User: The target is a barstar (barnase inhibitor) domain-containing protein from Sphingomonadales. Where does my antibody Fv sit on it?

Target: MKIIELDASRWSTALDFHDALLAGLGAPDWHGVSVDAFIDSIIYGNINSIEPPYKIAVTGLDKASNAAFDTLAVTFAYLAKAGADAYFQGNHAWLEVRHIREPDLCIF

Starting Fv: VH: EVQLVESGGGVVQPGGSLRLSCAASGFTVGFFAMHWVRQAPGKGLEWVSVIDFGFDPTYYADSVKGRFSISRDDSKNSLYLQMNSLRTEDTALYYCAKLGVWWLESTRKFGFGLDVWGQGTTVTVSS VL: QSVLTQPPSASGTPGQRVTISCSGSSSIIGGYGINWYQQLPGTAPKLLIYSDNQRPSGVPDRFSGSKSGTSASLAISGLQSEDEADYYCAADDLFDVSVFGGGTKLTVL

Modelled complex:
Amino acid sequence: MKIIELDASRWSTALDFHDALLAGLGAPDWHGVSVDAFIDSIIYGNINSIEPPYKIAVTGLDKASNAAFDTLAVTFAYLAKAGADAYFQGNHAWLEVRHIREPDLCIF
Amino acid sequence: EVQLVESGGGVVQPGGSLRLSCAASGFTVGFFAMHWVRQAPGKGLEWVSVIDFGFDPTYYADSVKGRFSISRDDSKNSLYLQMNSLRTEDTALYYCAKLGVWWLESTRKFGFGLDVWGQGTTVTVSS
Amino acid sequence: QSVLTQPPSASGTPGQRVTISCSGSSSIIGGYGINWYQQLPGTAPKLLIYSDNQRPSGVPDRFSGSKSGTSASLAISGLQSEDEADYYCAADDLFDVSVFGGGTKLTVL
């Protein structure tokens, strides 16, 4: 299981979170920063250099800015809605992706 | 106290335009998905549009696509709905609403729901 | 027709239990959760139930939700006169696109 470790202790903006996540995943330069873009690359796969199975392990959330924390929390909430395993405890957050998924989600 | 207040409604002719505003207090509008929902007189609720957090992806009901545009202004903590090419069937009370997000320990999943609503602003489209 | 179908009306007497149904496809009902909203006459909607069966703070425990297959249900036990309102089920997709049921007018006799 690959582990992508992100240290949130110096994140002052939402972009700091996005940049750390993109770098950790080995994302291409054209990768967007919307939740839709992350669902495409993390859940549906075949975009980032890092492919499942992997875990994203985030530490230092108590020291992150509110903007960075809130952006991470909502991003992980929607990734979990789309099929990743998210978990929060104390100053730590995890996102586990075991395999890419077929689009079988409820879409209106 | 968490609150949403809509404004900008009025009476317009078909083909006209209006811009609705929704002022938020007690929370930061940019950290939540924000919705417009409308209710025609004597009718049920109809979802209109959402703007998500972050870099602002937007989605619209088919009935308003290409005519309505949702946006936000973080400096004013406000949500907007630009309504163009208005039709009589757009006559309704327009609500803004905030999507709440909860971590549900019992299921280890997130829950979602429109937990804060304004009182609405009335749009009337008539000749 | 609406993607979520509700009976247009329901009724009960004080103290009784009333249920309001919400029907849809198995993918929508089994999707990301069914919410219920209460709209008292002349007021904005209020979130009553989220994620099928979760009550937000301040909602009495006599309101409950459940789902099975292609149906979700809102149950109101110990019916009171102030429960007379319109009730809407709703579902969201992955991208927060929402749909509401047609609504059920509950009359307390």
């Amino acid at each position: 299981m690959k582990i992508i470790e992100l240290d949130a202790s110096r994140w002052s903006t939402a972009l700091d979170f996005h940049d750390a996540l993109l770098a950790g995943l080995g994302a291409p330069d054209w990768h967007g920063v919307s939740v839709d873009a992350f669902i495409d690359s993390i859940i549906y796969g075949n975009i980032n250099s890092i492919e499942p199975p992997y875990k994203i392990a985030v530490t230092g959330l108590d020291k992150a800015s509110n903007a960075a924390f809130d952006t991470l929390a909502v991003t992980f909430a929607y990734l979990a809605k789309a099929g990743a395993d998210a978990y929060f405890q104390g100053n730590h957050a995890w996102l586990e992706v075991r395999h890419i998924r077929e689009p079988d989600l409820c879409i209106f | 106290e968490v609150q949403l207040v809509e404004s900008g409604g009025g009476v317009v002719q078909p083909g006209g335009s209006l811009r609705l505003s929704c002022a938020a207090s007690g929370f930061t509008v940019g950290f939540f998905a924000m919705h417009w929902v409308r209710q025609a007189p004597g009718k049920g609720l109809e979802w209109v549009s959402v703007i998500d957090f972050g870099f602002d992806p937007t989605y619209y009901a088919d009935s308003v696509k290409g005519r309505f545009s949702i946006s936000r202004d973080d400096s004013k903590n406000s949500l907007y709905l630009q309504m163009n090419s208005l039709r009589t069937e757009d006559t309704a009370l327009y609500y803004c609403a905030k999507l709440g997000v909860w971590w549900l320990e019992s299921t280890r999943k997130f829950g979602f729901g429109l937990d804060v609503w304004g009182q609405g602003t009335t749009v009337t489209v008539s000749s | 027709q609406s993607v979520l179908t509700q009976p247009p009306s329901a009724s009960g007497t004080p103290g009784q239990r009333v249920t309001i149904s919400c029907s849809g496809s198995s993918s929508i009902i089994g999707g990301y959760g069914i919410n219920w909203y209460q709209q008292l006459p002349g007021t904005a909607p209020k979130l009553l139930i989220y994620s099928d069966n979760q009550r937000p703070s301040g909602v009495p425990d006599r309101f409950s939700g459940s789902k099975s297959g292609t149906s979700a249900s809102l149950a109101i036990s110990g019916l009171q006169s102030e429960d007379e309102a319109d009730y809407y089920c709703a579902a969201d997709d992955l991208f927060d696109v929402s749909v509401f049921g047609g609504g059920t007018k509950l009359t307390v006799l």

Expert: It covers a helical face, a neighboring strand and the C-terminal tail. VH F53 meets target V35, V74 and Y78, CDR-H3 reaches target Y87 and F88, and the VL loops gather around target K81 and F108.

Numbering is sequential along each chain, and residues without a VH or VL label belong to the target. All structures and outcomes here are computed, not measured.

User: What happens with VH P57D, VL Y32V and VL L94G?

Expert: This candidate is predicted to be deleterious. In the parent sequence, meaning the best design so far, VL Y32 rests against K81, VL L94 contacts I39, K81 and A82, and VH P57 grazes S34 and D36. The candidate cannot be placed reliably, so lost packing around K81 is only a possible cause.

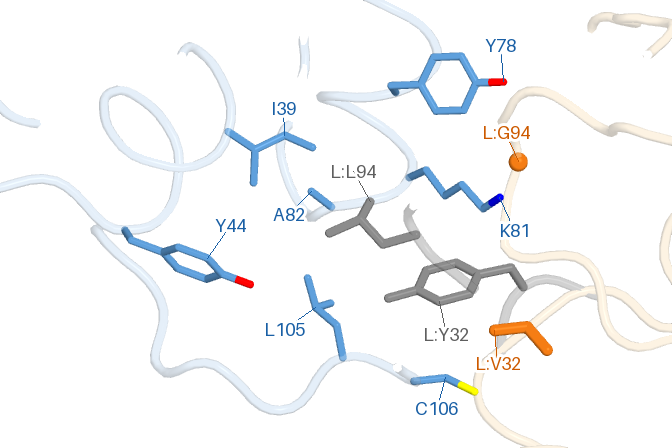
VL L94G and VL Y32V are overlaid on the earlier pose near I39, K81 and A82, with old side chains gray, new ones orange and target residues blue. In every panel, a dashed line is a polar contact in that particular model; a bond that most other predictions lack is treated as absent in the text.

User: What about VH F110M with VL D93V, VL L94E and VL D96G?

Expert: The set is computed to be unfavorable. It replaces the VH F110 ring lying against A77, A80 and F88, and alters three VL contacts with K81. Glycine cannot reproduce VL D96's salt bridge to K81 or hydrogen bond to Y78. No dependable pose emerges to show which change matters.

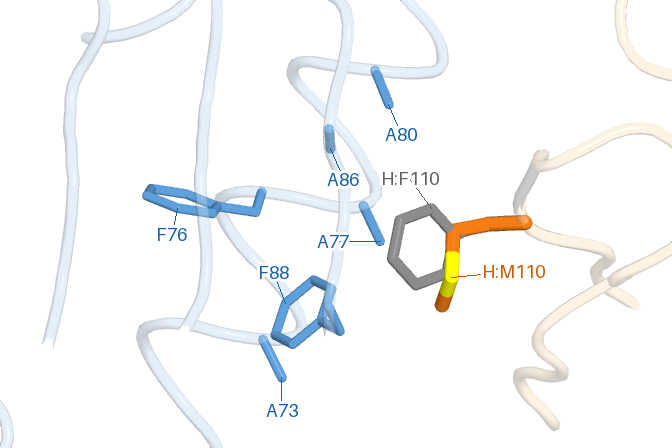
VH F110M is overlaid on the earlier pose near A77, A80 and F88.

User: And VH V101D alone?

Expert: It is predicted to be deleterious. This CDR-H3 valine lightly contacts A77, while the aspartate's placement is uncertain. A charge beside that nonpolar helix surface probably sheds water without finding a partner.

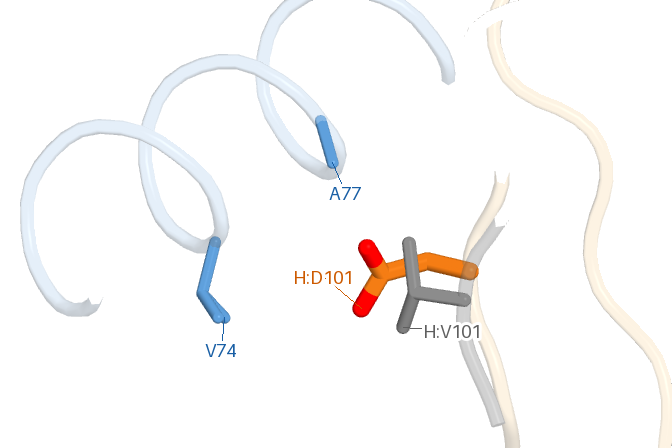
VH V101D is shown with V74 and A77.

User: How do VH F55G, VH D56S and VL I97 in place of valine, VL V97I, fare?

Expert: They are predicted to be beneficial and enter the parent sequence. In CDR-H2, VH G55 gives up the ring's contact with V33, while VH S56 brushes S34, where aspartate has no steady partner. VL I97 keeps valine's contact with F108, and VH W103 gains A86. Less bulk and charge may help CDR-H2 settle, but no edit is isolated.

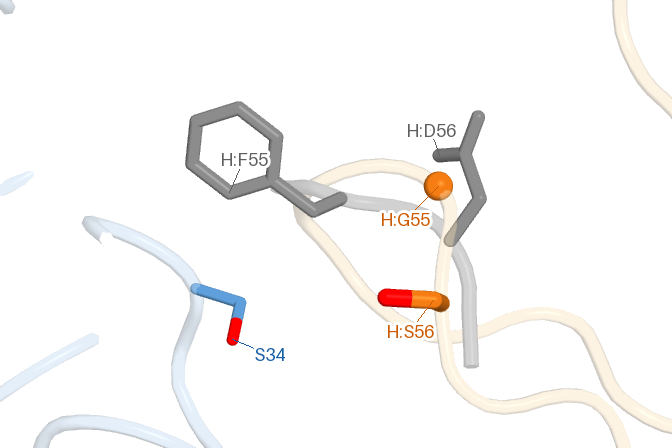
VH F55G and VH D56S appear near S34, with the old binder overlaid on the new pose.

User: What does VH T28L do?

Expert: It is computed to be favorable and is carried forward. Neither side chain at this CDR-H1 position steadily contacts the target, so direct contacts do not explain the gain. Elsewhere, VH F31 trades D70 for A14, and VL L94 picks up I107.

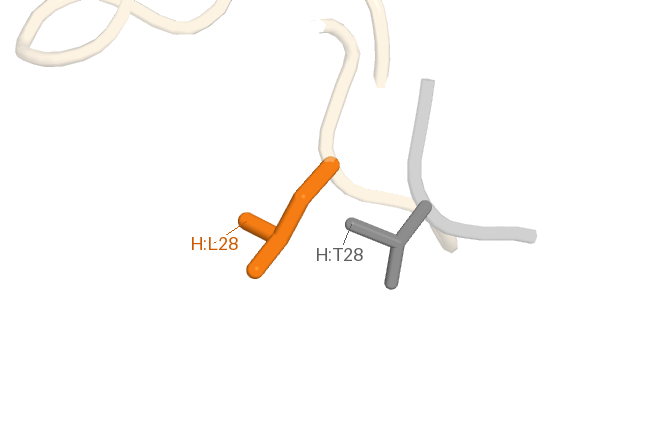
VH T28L is shown with no target residue close enough to draw.

User: What about VH F32Q, VH R108N, VL L94M and VL F95L?

Expert: Together they are predicted to be deleterious. The pose shifts, and VH Q32 only skims D70 and V74, whereas phenylalanine sits against V74. VH N108 loses Y87, VL M94 loses leucine's contacts with K81, A82 and the tail, and VL position 95 moves from I107 to K81. VH F112 also leaves Y78 and K81, suggesting a broad loss of packing.

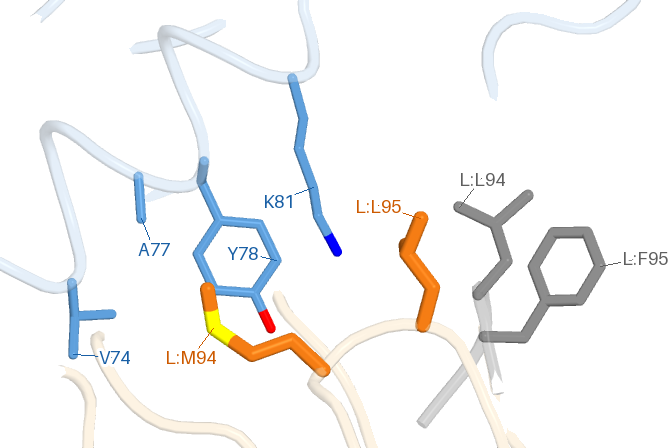
VL L94M and VL F95L appear near Y78 and K81, with the old binder overlaid on the new pose.

User: And VH F53L, VH F110L, VL F95Y and VL D96E?

Expert: This candidate is computed to be strongly unfavorable. In the parent sequence, VH F53 contacts V35 and Y78, VH F110 nestles among F76, A77, A80, A86 and F88, VL F95 meets I107, and VL D96 bonds to Y78 and K81. The new arrangement is unresolved. Each edit roughly preserves chemical character, so shape and reach may matter here.

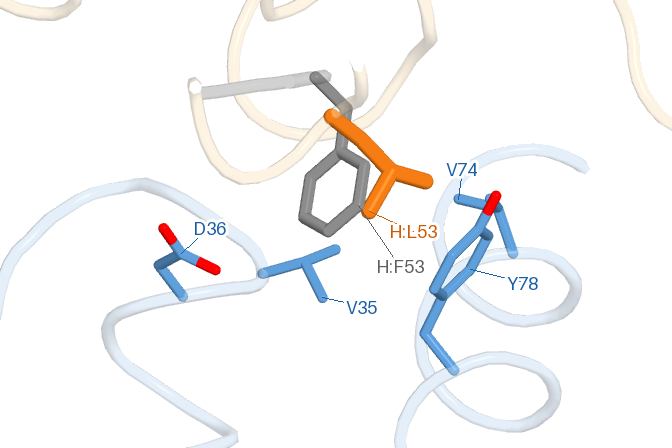
VH F53L is shown with V35, V74 and Y78.

User: How about VH F53I, VH F112L and VL D93S?

Expert: These are predicted to be strongly deleterious. VH I53 retains V35 and Y78 in a shifted pose, but VH L112 loses the ring's contacts with A77, Y78 and K81. VL S93 loses aspartate's hydrogen bonds and packing at K81 and the tail. That points toward the latter two edits without proving either responsible.

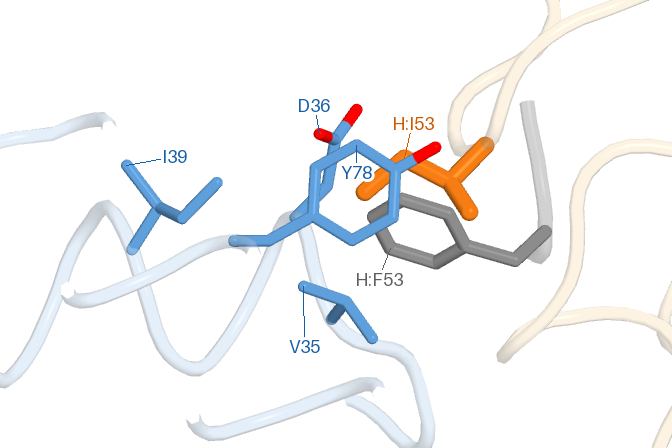
VH F53I is shown with V35, I39 and Y78.

User: What comes of VH F53W, VH W103L, VH E105T and VL Y32E?

Expert: The combination is computed to be strongly unfavorable, with no trustworthy pose. It enlarges the ring beside V35 and Y78 and removes the tryptophan spanning A86, Y87 and F88, a strand VH E105 only grazes. It also replaces VL Y32, which contacts C106 and hydrogen-bonds to the K81 backbone. Lost aromatic surface is one plausible cost.

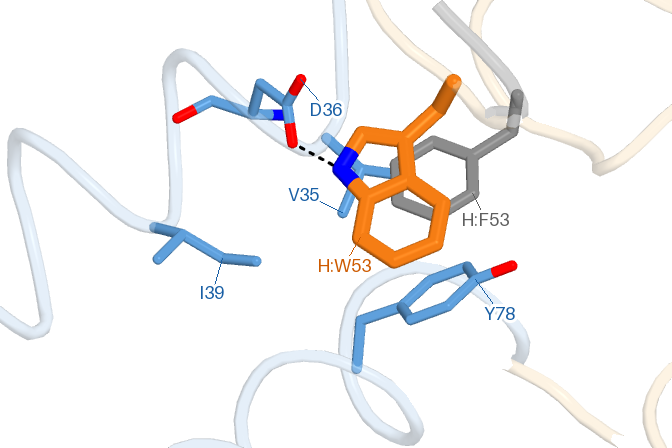
VH F53W is shown with V35, I39 and Y78.

User: What does VL D93E do by itself?

Expert: It is predicted to be deleterious. VL D93 hydrogen-bonds through its backbone to K81, lies along C106, I107 and F108, and bonds to the F108 backbone. Glutamate holds none of these as the pose shifts. The charge is unchanged, so the extra length probably fits poorly in this version of CDR-L3.

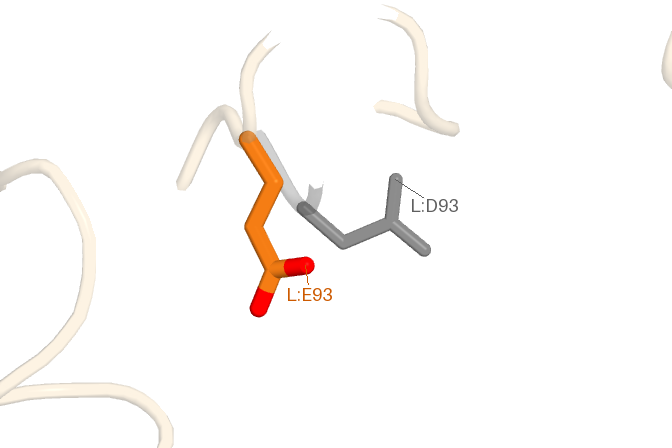
VL D93E is shown with the old binder overlaid on the new pose and no target residue close enough to draw.

User: And VH F32K, VH F53L and VL D93W?

Expert: They are computed to be strongly unfavorable. Lysine replaces a ring against nonpolar V74, leucine replaces the ring at V35 and Y78, and bulky tryptophan replaces the aspartate beside the tail. Any of these could hurt, and the new contacts cannot be assigned.

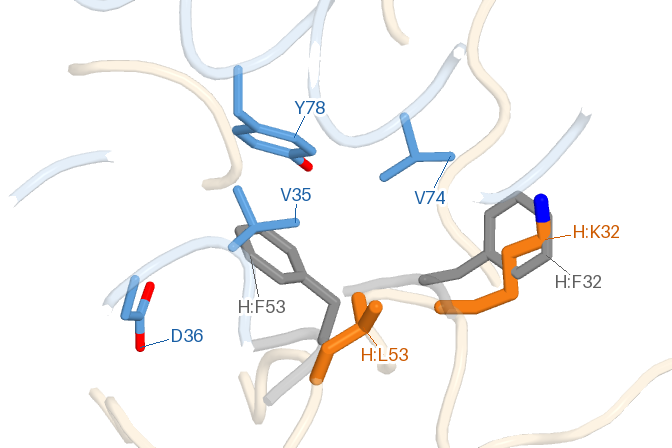
VH F53L and VH F32K are overlaid on the earlier pose near V35, V74 and Y78.

User: What about VL Y32V on its own?

Expert: This edit is predicted to be deleterious. Valine still reaches K81 from CDR-L1 but loses tyrosine's hydrogen bond to its backbone and the contact with C106. VL D93 also loses C106. In this pose, the longer, hydroxyl-bearing side chain seems useful for spanning helix and tail.

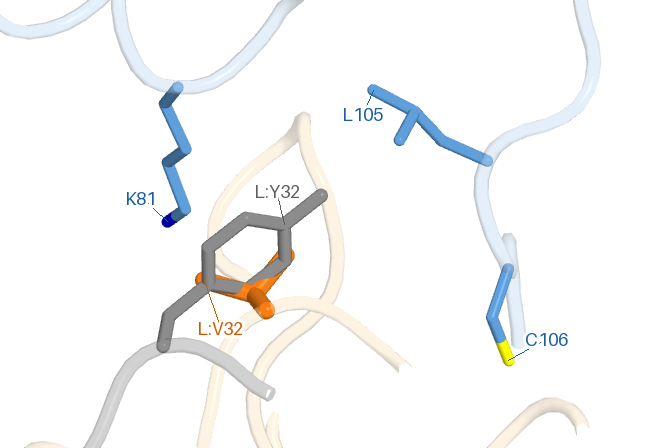
VL Y32V is shown with K81, L105 and C106.

User: How does VH D52G fare?

Expert: It is computed to be favorable and joins the parent sequence. Aspartate has no steady target contact, and glycine just brushes V35. Next door, VH F53 gains a backbone-to-backbone hydrogen bond with V35 and contact with T75, while VH S56 bonds to S34. Removing a charged side chain may let CDR-H2 fit closer, outweighing the loss of VL contacts with C106 and of VL Y32's bond to K81.

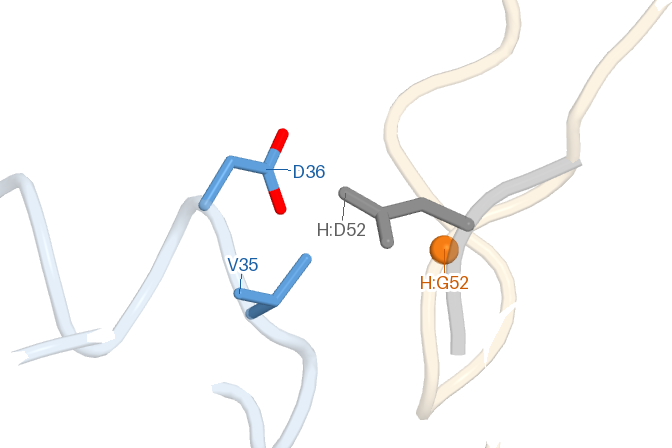
VH D52G is shown with V35 and D36.

User: And VL D92N?

Expert: It is predicted to be deleterious. Aspartate's faint contacts with K81 and F108 disappear, as do hydrogen bonds from VH S56 to D36 and from the VL L94 backbone to K81. The negative charge may attract K81 or help shape CDR-L3.

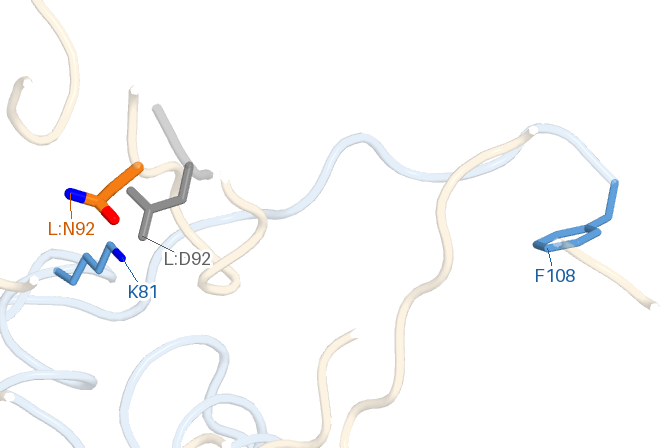
VL D92N is shown with K81 and F108.

User: What happens with VL I29F, VL Y32V, VL D93E and VL L94G?

Expert: This candidate is predicted to be beneficial and becomes the parent sequence. In a shifted pose, VL E93 keeps the backbone hydrogen bond to K81, adds a salt bridge to it, and contacts I107 instead of F108. VL G94 gives up K81 and A82, VL V32 trades K81 and D104 for slight contact with I107 and F108, and VL position 29 still has no steady partner. VH F53 gains I39 but loses its backbone bond to V35, while VH L28 gains L15.

VL Y32V and VL D93E are each computed to be unfavorable alone in an earlier parent sequence, so context matters. Glycine may give the loop freedom to aim glutamate at K81, though no candidate isolates this.

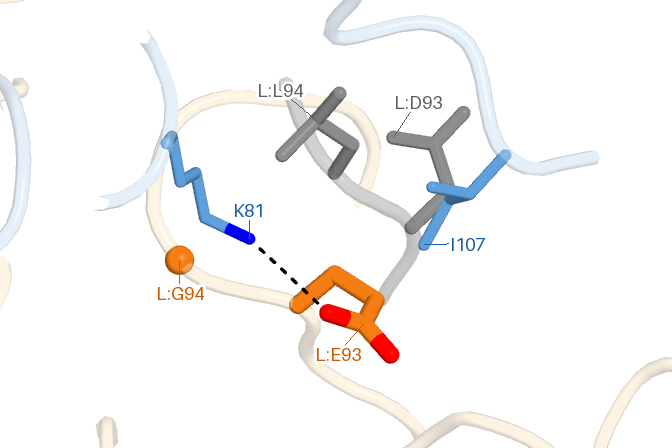
VL D93E and VL L94G appear near K81 and I107, with the old binder overlaid on the new pose.

User: What about VH S56R, VH Y59F, VL I28L and VL I97D?

Expert: The set is computed to be strongly unfavorable. In the parent sequence, VH S56 lies against Y78, VH Y59 against L105, and both VL isoleucines against F108. Arginine may crowd Y78, and aspartate is a poor partner for the F108 ring, but without a reliable pose these remain inferences.

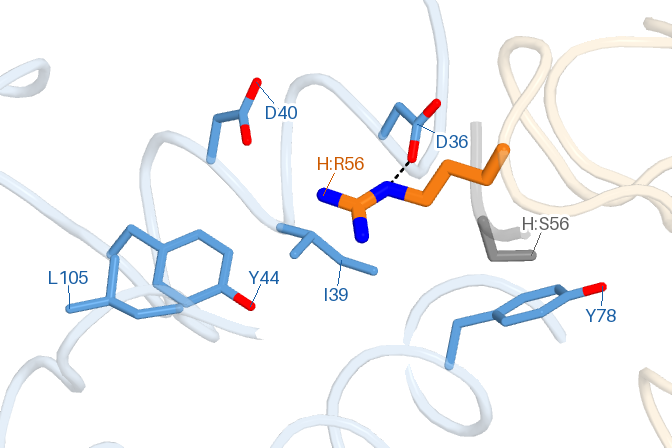
VH S56R is shown with D36, D40, Y78 and L105.

User: Which design is best overall?

Expert: It carries VH T28L, VH D52G, VH F55G and VH D56S, with VL I29F, VL Y32V, VL D93E, VL L94G and VL V97I. Together these are predicted to be strongly beneficial relative to the start, and the interface is modelled with confidence.

Final Fv: VH: EVQLVESGGGVVQPGGSLRLSCAASGFLVGFFAMHWVRQAPGKGLEWVSVIGFGGSPTYYADSVKGRFSISRDDSKNSLYLQMNSLRTEDTALYYCAKLGVWWLESTRKFGFGLDVWGQGTTVTVSS VL: QSVLTQPPSASGTPGQRVTISCSGSSSIFGGVGINWYQQLPGTAPKLLIYSDNQRPSGVPDRFSGSKSGTSASLAISGLQSEDEADYYCAADEGFDISVFGGGTKLTVL

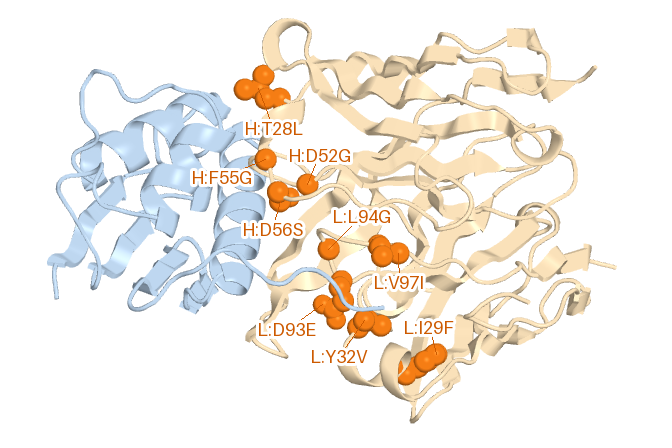
The whole final complex shows the target in pale blue, the binder in pale orange and side chains that differ from the start as orange spheres.

User: So what does this target want from a binder?

Expert: The predictions favor aromatic side chains across the helices and strand. VH F53 covers V35, I39, V74, T75 and Y78, with VH F31 and VH F32 on adjoining helical surface. VH F112 and VL F95 meet A77 and K81, while VH W103 and VH F110 cover A86 and F88. The tail suits nonpolar partners, with VL I28, VL I97 and VL V99 around F108.

Charges fit where they have counterparts: VL E93 with K81, and framework VH R72 with D36. The predictions also favor keeping VL D92 and having small CDR-H2 residues, most clearly glycine at VH 52.

They argue against aspartate at VH 101 and, less directly, against shrinking the central aromatics or putting charge beside F108. Glutamate at VL 93 and valine at VL 32 are favored only together with their accompanying VL edits, so those are best kept as a set.